# Fitting an antibody to a bacterial DUF4242 protein

A lysine sits just past the end of a helix in this bacterial DUF4242 domain-containing protein, where both chains of an antibody Fv meet it. Around it lie a hydrophobic patch and helices that mix small side chains with charged ones.

Target sequence: MHRYMVVRTFPAGALAGLDAAGKKAVNKCNSTHNVKWVYSYANADKTKTFCIYEGPNEQAIRDAAASNKIPVDDIIEIPVVLKPK

Starting Fv: VH: DVQLQESGPSLVKPSQTLSLTCSVTGDSKTSRLWSWIRKFPGNRLEYMGYVTYSGNAFYNPSLKSRISITRDTSKNQYYLDLNSVTTEDTATYYCANEMSDYWGQGTLVTVSA VL: DIVLTQSPATLSVTPGNSVSLSCRASQSISFMLHWYQQKSHESPRLLIKFASYLESGIPSRFSGSGSGTDFTLSINSVETEDFGMYFCQQQLDDLVTFGGGTKLEIK

Modelled complex:
Amino acid sequence: MHRYMVVRTFPAGALAGLDAAGKKAVNKCNSTHNVKWVYSYANADKTKTFCIYEGPNEQAIRDAAASNKIPVDDIIEIPVVLKPK
Amino acid sequence: DVQLQESGPSLVKPSQTLSLTCSVTGDSKTSRLWSWIRKFPGNRLEYMGYVTYSGNAFYNPSLKSRISITRDTSKNQYYLDLNSVTTEDTATYYCANEMSDYWGQGTLVTVSA
Amino acid sequence: DIVLTQSPATLSVTPGNSVSLSCRASQSISFMLHWYQQKSHESPRLLIKFASYLESGIPSRFSGSGSGTDFTLSINSVETEDFGMYFCQQQLDDLVTFGGGTKLEIK
């Protein structure tokens, strides 16, 4: 299992509509690809997201994103953790 | 840009297998998933399923025992097989990409004795 | 299955007037609602994705709103090229479903 960051751009206001059903659907779809959504960071107006996933390889991350049918600007493998301590 | 074109028979007899090909040309960099959708007489649309570039597939449960969606990445072609067809399978068949912003022109398939 | 109910089934309008088309989902689909136009003998054309995102090349007189279960497509000042069928589509999960359509026709 490897860690990836997916960058996405959404229309203003779109992610205000993200609810429990949307999150459940994302997690269900990701699990069929052996992908786990860990968490996401977003800018203040939620037009840009930086989503952290775990998966077996980059192709699985791409397949899960395709299955979820949500935007992908970039997929970056981030295997290295830099800690302040 | 992506361009999609459906091809295959326009007439199929009941109990036979309907086989269609989606040929894809152009830049498919953003598309990782290819879908089949059909439109029945009377304007009802039904999502049939998809296949990913890597070969993973999803099938509409209403079709799952009869449907197969496969691909040949060397030809950039995606295939629909629908077994044991009946007259209820008469429809216009479309292929589309993952975001459904590119559709083929559609091909009418009539199932008739 | 998630059922999408579009209303009205037919909408007659004089060019220059504005209209709104409704799509209601049987359960929450979050923001995962897309709108298509289909004219006779043509393939569907994507207008709006994610409820409110105007697809590139679509005139700004089209707009979308809503989330959860209630969604609206608005056409400000309908033009003669806008007549045809309009479908909503949800992509919440792998099983995609479509609404029954609204026919926009000249009054």

All structures and binding outcomes here come from computation, and none has been measured. Antibody residues are labelled heavy or light and numbered sequentially along each chain, without an antibody numbering scheme. Each trial alters the best design so far, called the reference, and is compared with it.

## The heavy loops and CDR-L3 along the helices

Trial 1, heavy S54T, is predicted to bind worse than the starting design. The CDR-H2 serine hydrogen-bonds to target D63, whereas threonine rests against target Q59. Heavy N56 picks up a bond to D63, but heavy T52 loses touch with that aspartate, and heavy M99 with target K69. The extra methyl group may unsettle the fit.

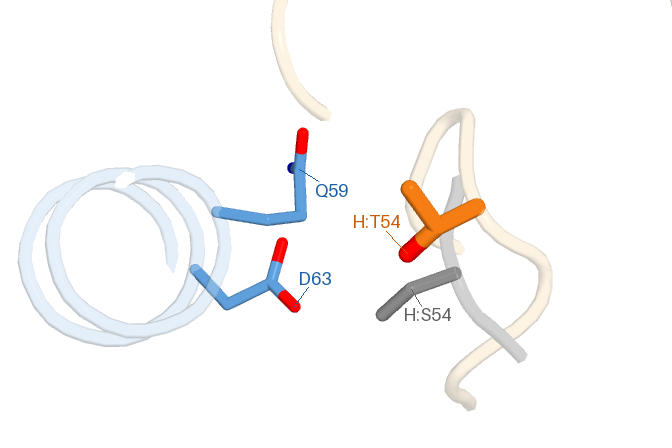
Heavy S54T beside target Q59 and D63, with the old side chain in gray, the new one in orange and target residues in blue. Dashes in these pictures mark polar contacts in a single prediction; the text follows the consensus of the predictions, so the two can differ.

In trial 2, light L92F + light D94Y comes out far behind in the prediction. In the reference's CDR-L3, the leucine lies against target A25 and the aspartate hydrogen-bonds to target S67. The variant cannot be placed reliably. The rings may crowd the helices, but neither change can be blamed individually.

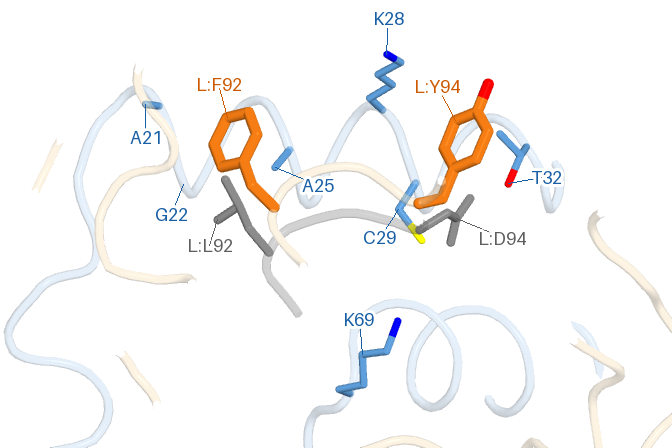
Light L92F + light D94Y near target A25, K28, C29, T32 and K69.

Heavy R32E, in trial 3, leaves predicted affinity about where it was. The CDR-H1 arginine only grazes target A66. Glutamate hydrogen-bonds to target Q59 and meets R62, but sits near the like charge of target D63. Elsewhere, heavy T52 loses its contact and light D94 its hydrogen bond, so gains and losses may cancel.

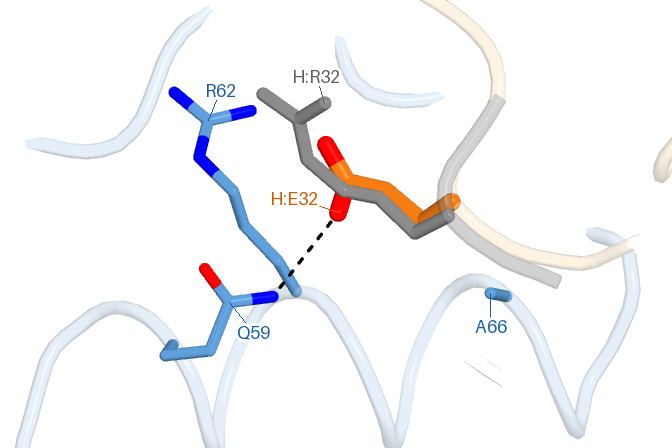
Heavy R32E with target Q59, R62 and A66.

## The light chain around the hydrophobic patch

Trial 4 makes light F31M, and predicted affinity decreases sharply. This CDR-L1 phenylalanine nestles among target F10, A14, L15, G17 and L18. With methionine, no dependable bound structure emerges, suggesting that the starting design relies on the broad, rigid ring.

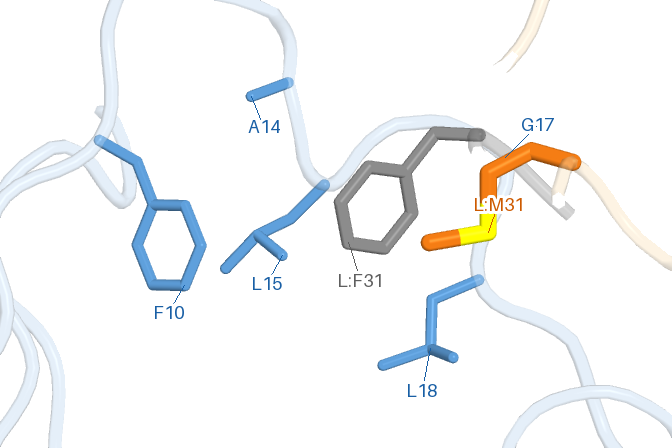
Light F31M among target F10, A14, L15, G17 and L18.

With light D93I, trial 5 is predicted to bind far more weakly. The CDR-L3 aspartate forms a salt bridge with target K28, which isoleucine cannot do. Losing that pairing is a plausible cause, although the variant's position on the target is too uncertain to confirm it.

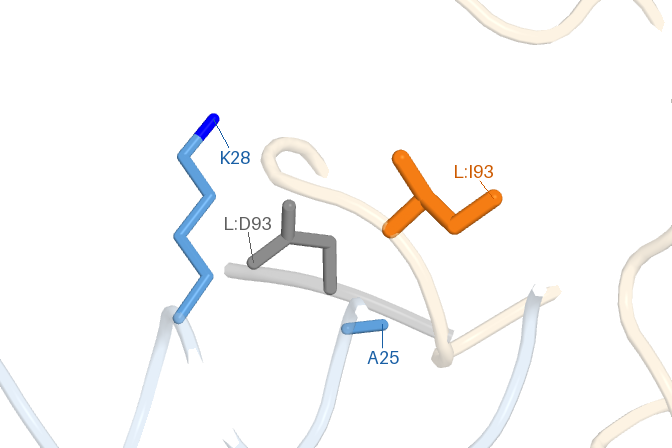
Light D93I beside target A25 and K28.

Trial 6, light F31L, is predicted to bind far worse. Leucine replaces the ring that spans the hydrophobic patch, and the complex has no trustworthy arrangement. Hydrophobic character alone appears insufficient here in the starting design.

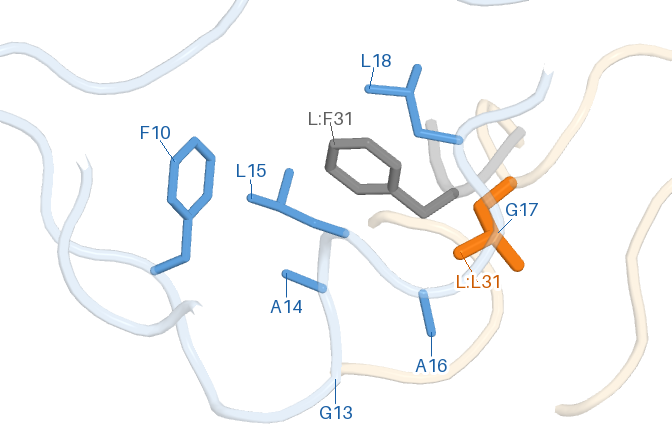
Light F31L with target F10 and the stretch from G13 to L18.

## CDR-H2 and CDR-L2 on the flanks

Heavy Y50H + light Y53R puts trial 7 far behind in the prediction. In the reference, the heavy tyrosine hydrogen-bonds to target S67 and the light tyrosine leans on target P11. The variant's contacts are unresolved, so either change, or both, could be responsible. The starting design remains the reference.

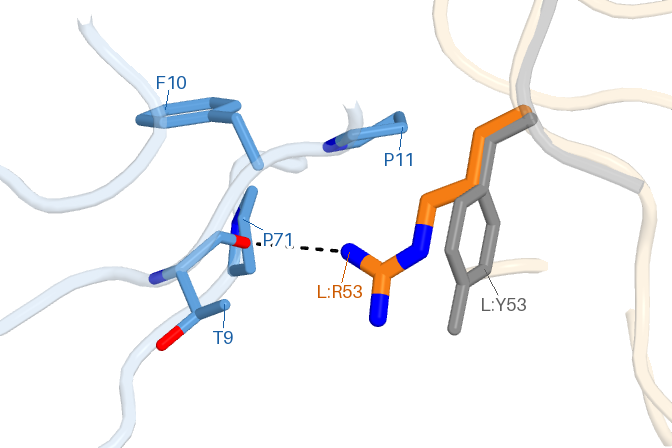
Light Y53R near target T9, F10, P11 and P71.

Trial 8, heavy T52L, is predicted to bind far more tightly and becomes the reference. Both side chains rest against target D63. Heavy S54 gains contact with target Q59, while light D94 loses its bond to target S67. The longer leucine may fill the space along the helix better, though these modest shifts hardly explain so large a gain.

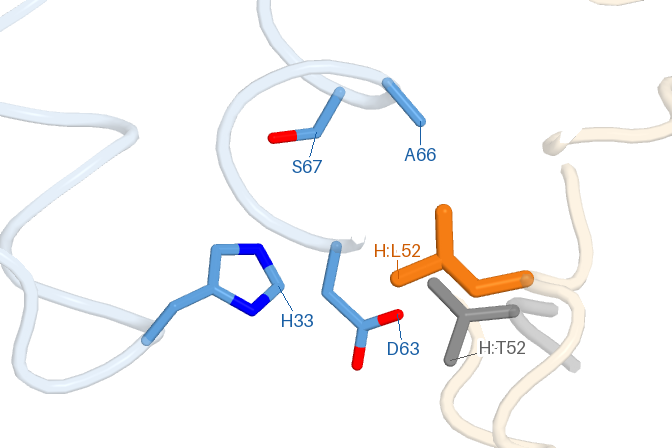
Heavy T52L with target H33, D63, A66 and S67.

## CDR-L1 and CDR-H1

In trial 9, light M32W, predicted affinity decreases. Methionine lies against target K69 and I70. Tryptophan keeps I70, reaches target L18, G22 and V26, and hydrogen-bonds to the backbone of target N68. However, light D93 loses its salt bridge. The bulky ring may win its contacts at the expense of the surrounding fit.

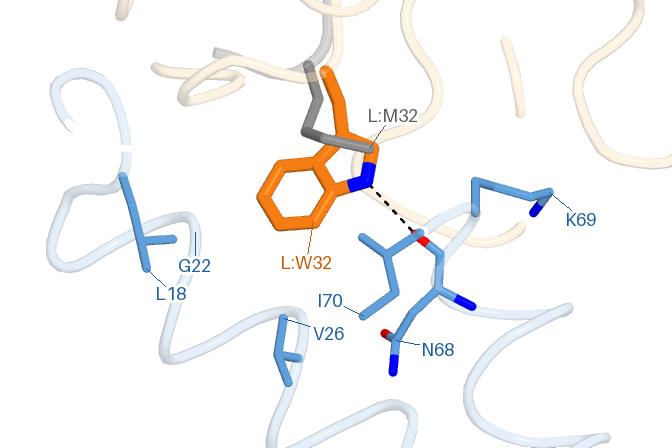
Light M32W among target L18, G22, V26, N68, K69 and I70.

Trial 10 applies light F31M to this reference and comes out far behind in the prediction. Methionine keeps target L15, G17 and L18 but gives up F10 and A14. Although light S30 gains a bond to target D19, light M32 parts from target K69 and I70, and light F50 from target P11. The ring seems to help seat its neighbours here.

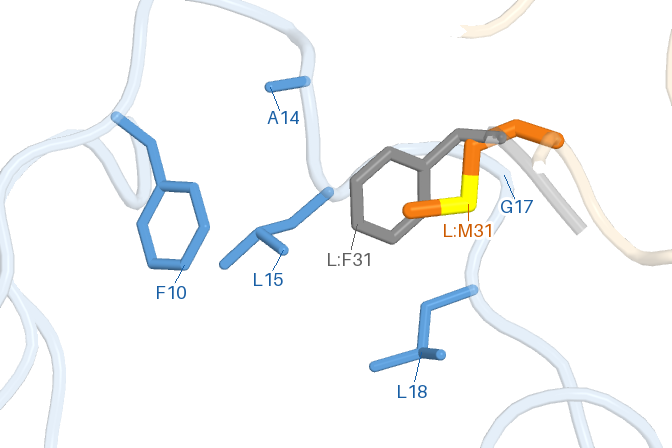
Light F31M against target F10, A14, L15, G17 and L18.

For trial 11, heavy R32E, the prediction is essentially level, and the reference stays. Arginine touches target A66 and V72, while glutamate keeps only A66. The salt bridge from light D93 to target K28 also disappears, so that pairing is apparently not always essential.

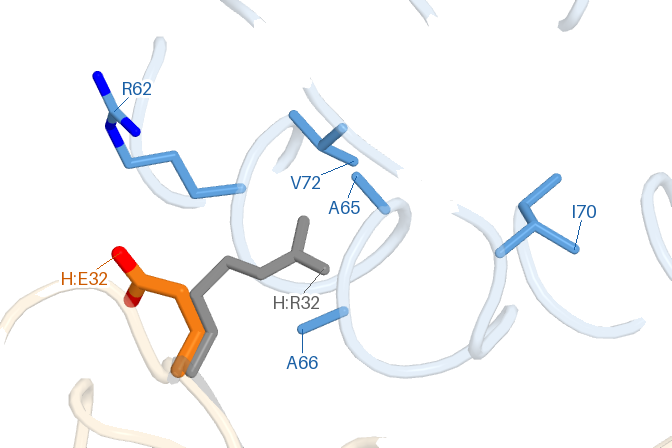
Heavy R32E near target R62, A65, A66, I70 and V72.

## The edges of the interface

Trial 12, heavy N56Y + light A51I, is predicted to bind better, and both changes carry forward. The CDR-H2 asparagine only brushes target D63, whereas tyrosine reaches target T32 and H33. Light position 51 has no lasting contact before or after. Heavy L33 also shifts from target A66 to K69, and light F31 adds target I70. The tyrosine's wider coverage is a tempting explanation, but neither change is tested alone.

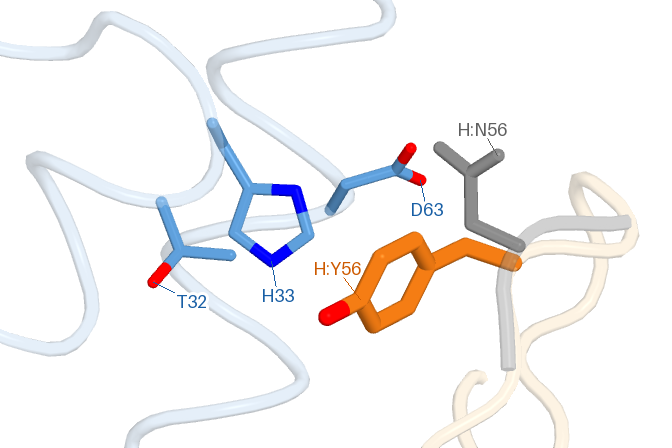
Heavy N56Y with target T32, H33 and D63.

With light Y53A in trial 13, predicted affinity increases, giving a new reference. Alanine touches target P11 just as tyrosine does, so the contacts leave the gain unexplained. A methyl group may be all that CDR-L2 needs beside this proline.

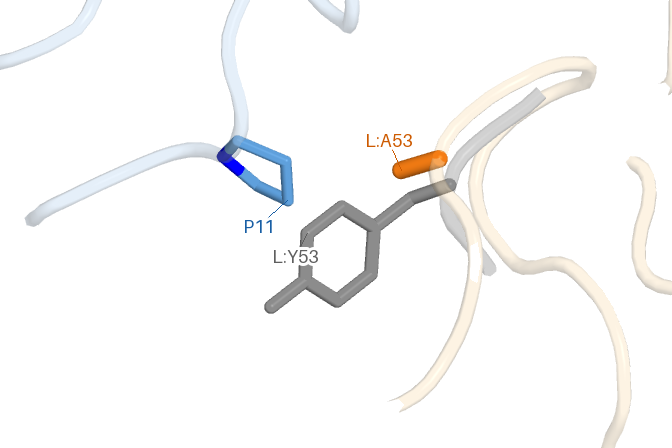
Light Y53A beside target P11.

## Around the lysine loop

Trial 14, heavy S31N + heavy E98L, is predicted to bind about equally well and is not kept. The serine has no consistent contact, and asparagine merely skims target A66 and V72. In CDR-H3, leucine loses the glutamate's faint contact with target K69. Light Q91 and light D94 gain polar interactions with that lysine, perhaps offset by light F50 leaving target I70.

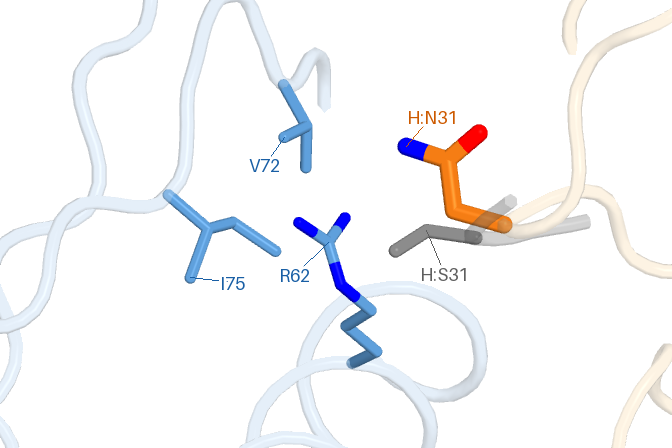
Heavy S31N near target R62, V72 and I75.

Light F31M, in trial 15, makes little difference to predicted affinity. Methionine drops target A14 and I70 but holds F10, L15, G17 and L18, and its backbone hydrogen-bonds to that of G17. Keeping target F10, unlike in trial 10, may help: the ring's importance appears to depend on the rest of the antibody. The reference retains phenylalanine.

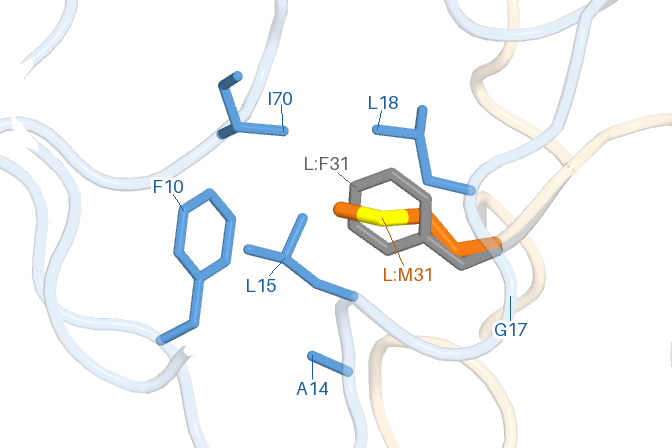
Light F31M with target F10, A14, L15, G17, L18 and I70.

Trial 16, light D94G, is predicted to bind much more weakly. The aspartate makes only glancing contact with target C29, S67 and K69, and glycine has no stable contact. Despite new hydrogen bonds elsewhere, heavy Y56 loses target T32, light F31 loses target I70, and light M32 loses target K69. Glycine may loosen CDR-L3, or the missing negative charge may matter near the lysine.

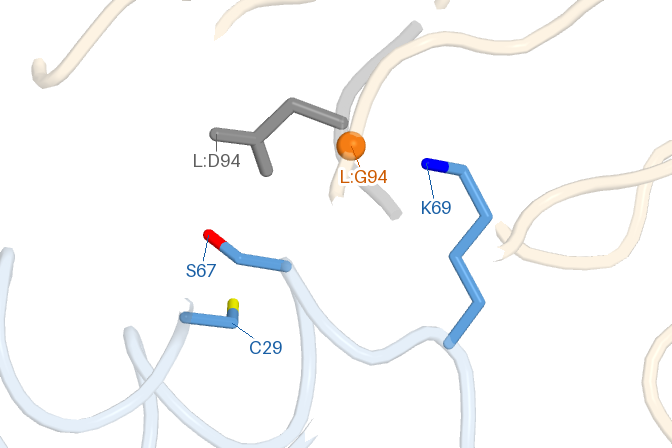
Light D94G near target C29, S67 and K69.

## CDR-L2 and CDR-H1 at the rim

In trial 17, light K49L + light A53M, predicted affinity decreases steeply. The framework lysine grazes target P11 and leucine does not, while methionine touches P11 as alanine does. Light F31 loses target A14 and I70, and light M32 loses target K69. The pair seems to disturb CDR-L1, though the separate effects are unknown.

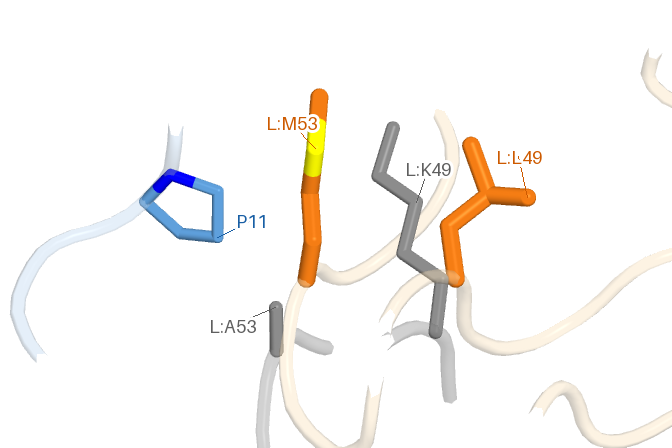
Light K49L + light A53M around target P11.

Trial 18, heavy R32E, roughly ties with the reference in the prediction and is not kept. Arginine lightly touches target A66, and glutamate brushes target R62 and A66, while heavy Y50 regains its bond to target S67. Charge seems to matter little at this peripheral position.

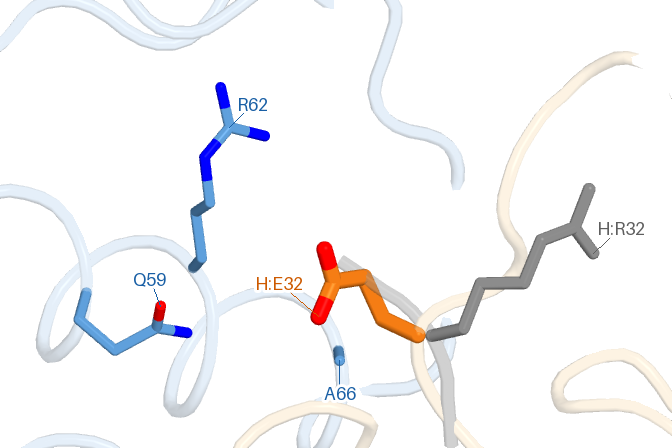
Heavy R32E beside target Q59, R62 and A66.

## The whole interface

The best design comes from trial 13 and carries heavy T52L + heavy N56Y + light A51I + light Y53A. It is predicted to bind far better than the start, with a confidently modelled interface.

Final Fv: VH: DVQLQESGPSLVKPSQTLSLTCSVTGDSKTSRLWSWIRKFPGNRLEYMGYVLYSGYAFYNPSLKSRISITRDTSKNQYYLDLNSVTTEDTATYYCANEMSDYWGQGTLVTVSA VL: DIVLTQSPATLSVTPGNSVSLSCRASQSISFMLHWYQQKSHESPRLLIKFISALESGIPSRFSGSGSGTDFTLSINSVETEDFGMYFCQQQLDDLVTFGGGTKLEIK

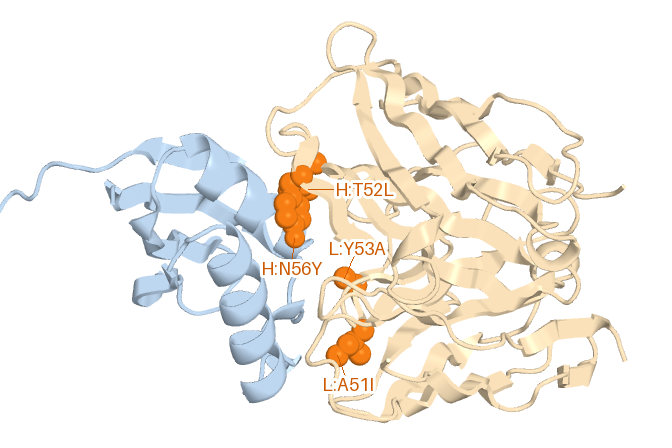
The final complex, with the target in pale blue, the antibody in pale orange and side chains that differ from the start as orange spheres.

On the light chain, the predictions favor phenylalanine at 31 against the target's hydrophobic patch, with methionine matching it only once all the retained changes are present. Light M32 and light F50 cover the target loop from K69 to P71, and light S28 and light S30 hydrogen-bond around target D19. Aspartates are preferred at light 93 and 94, near target K28 and K69, and a small alanine suits light 53.

On the heavy chain, the clearest predicted gain is leucine at 52 against target D63, alongside a hydrogen-bonding serine at heavy 54. Tyrosine at heavy 56 extends the interface to target T32 and H33, though it is supported only together with light I51. Heavy 32 accepts either charge.

The predictions argue against tryptophan at light 32, isoleucine at light 93, glycine at light 94 and threonine at heavy 54. New contacts alone do not guarantee a gain, and the favored designs keep CDR-L1 seated on the hydrophobic patch while CDR-H2 fits against the helices.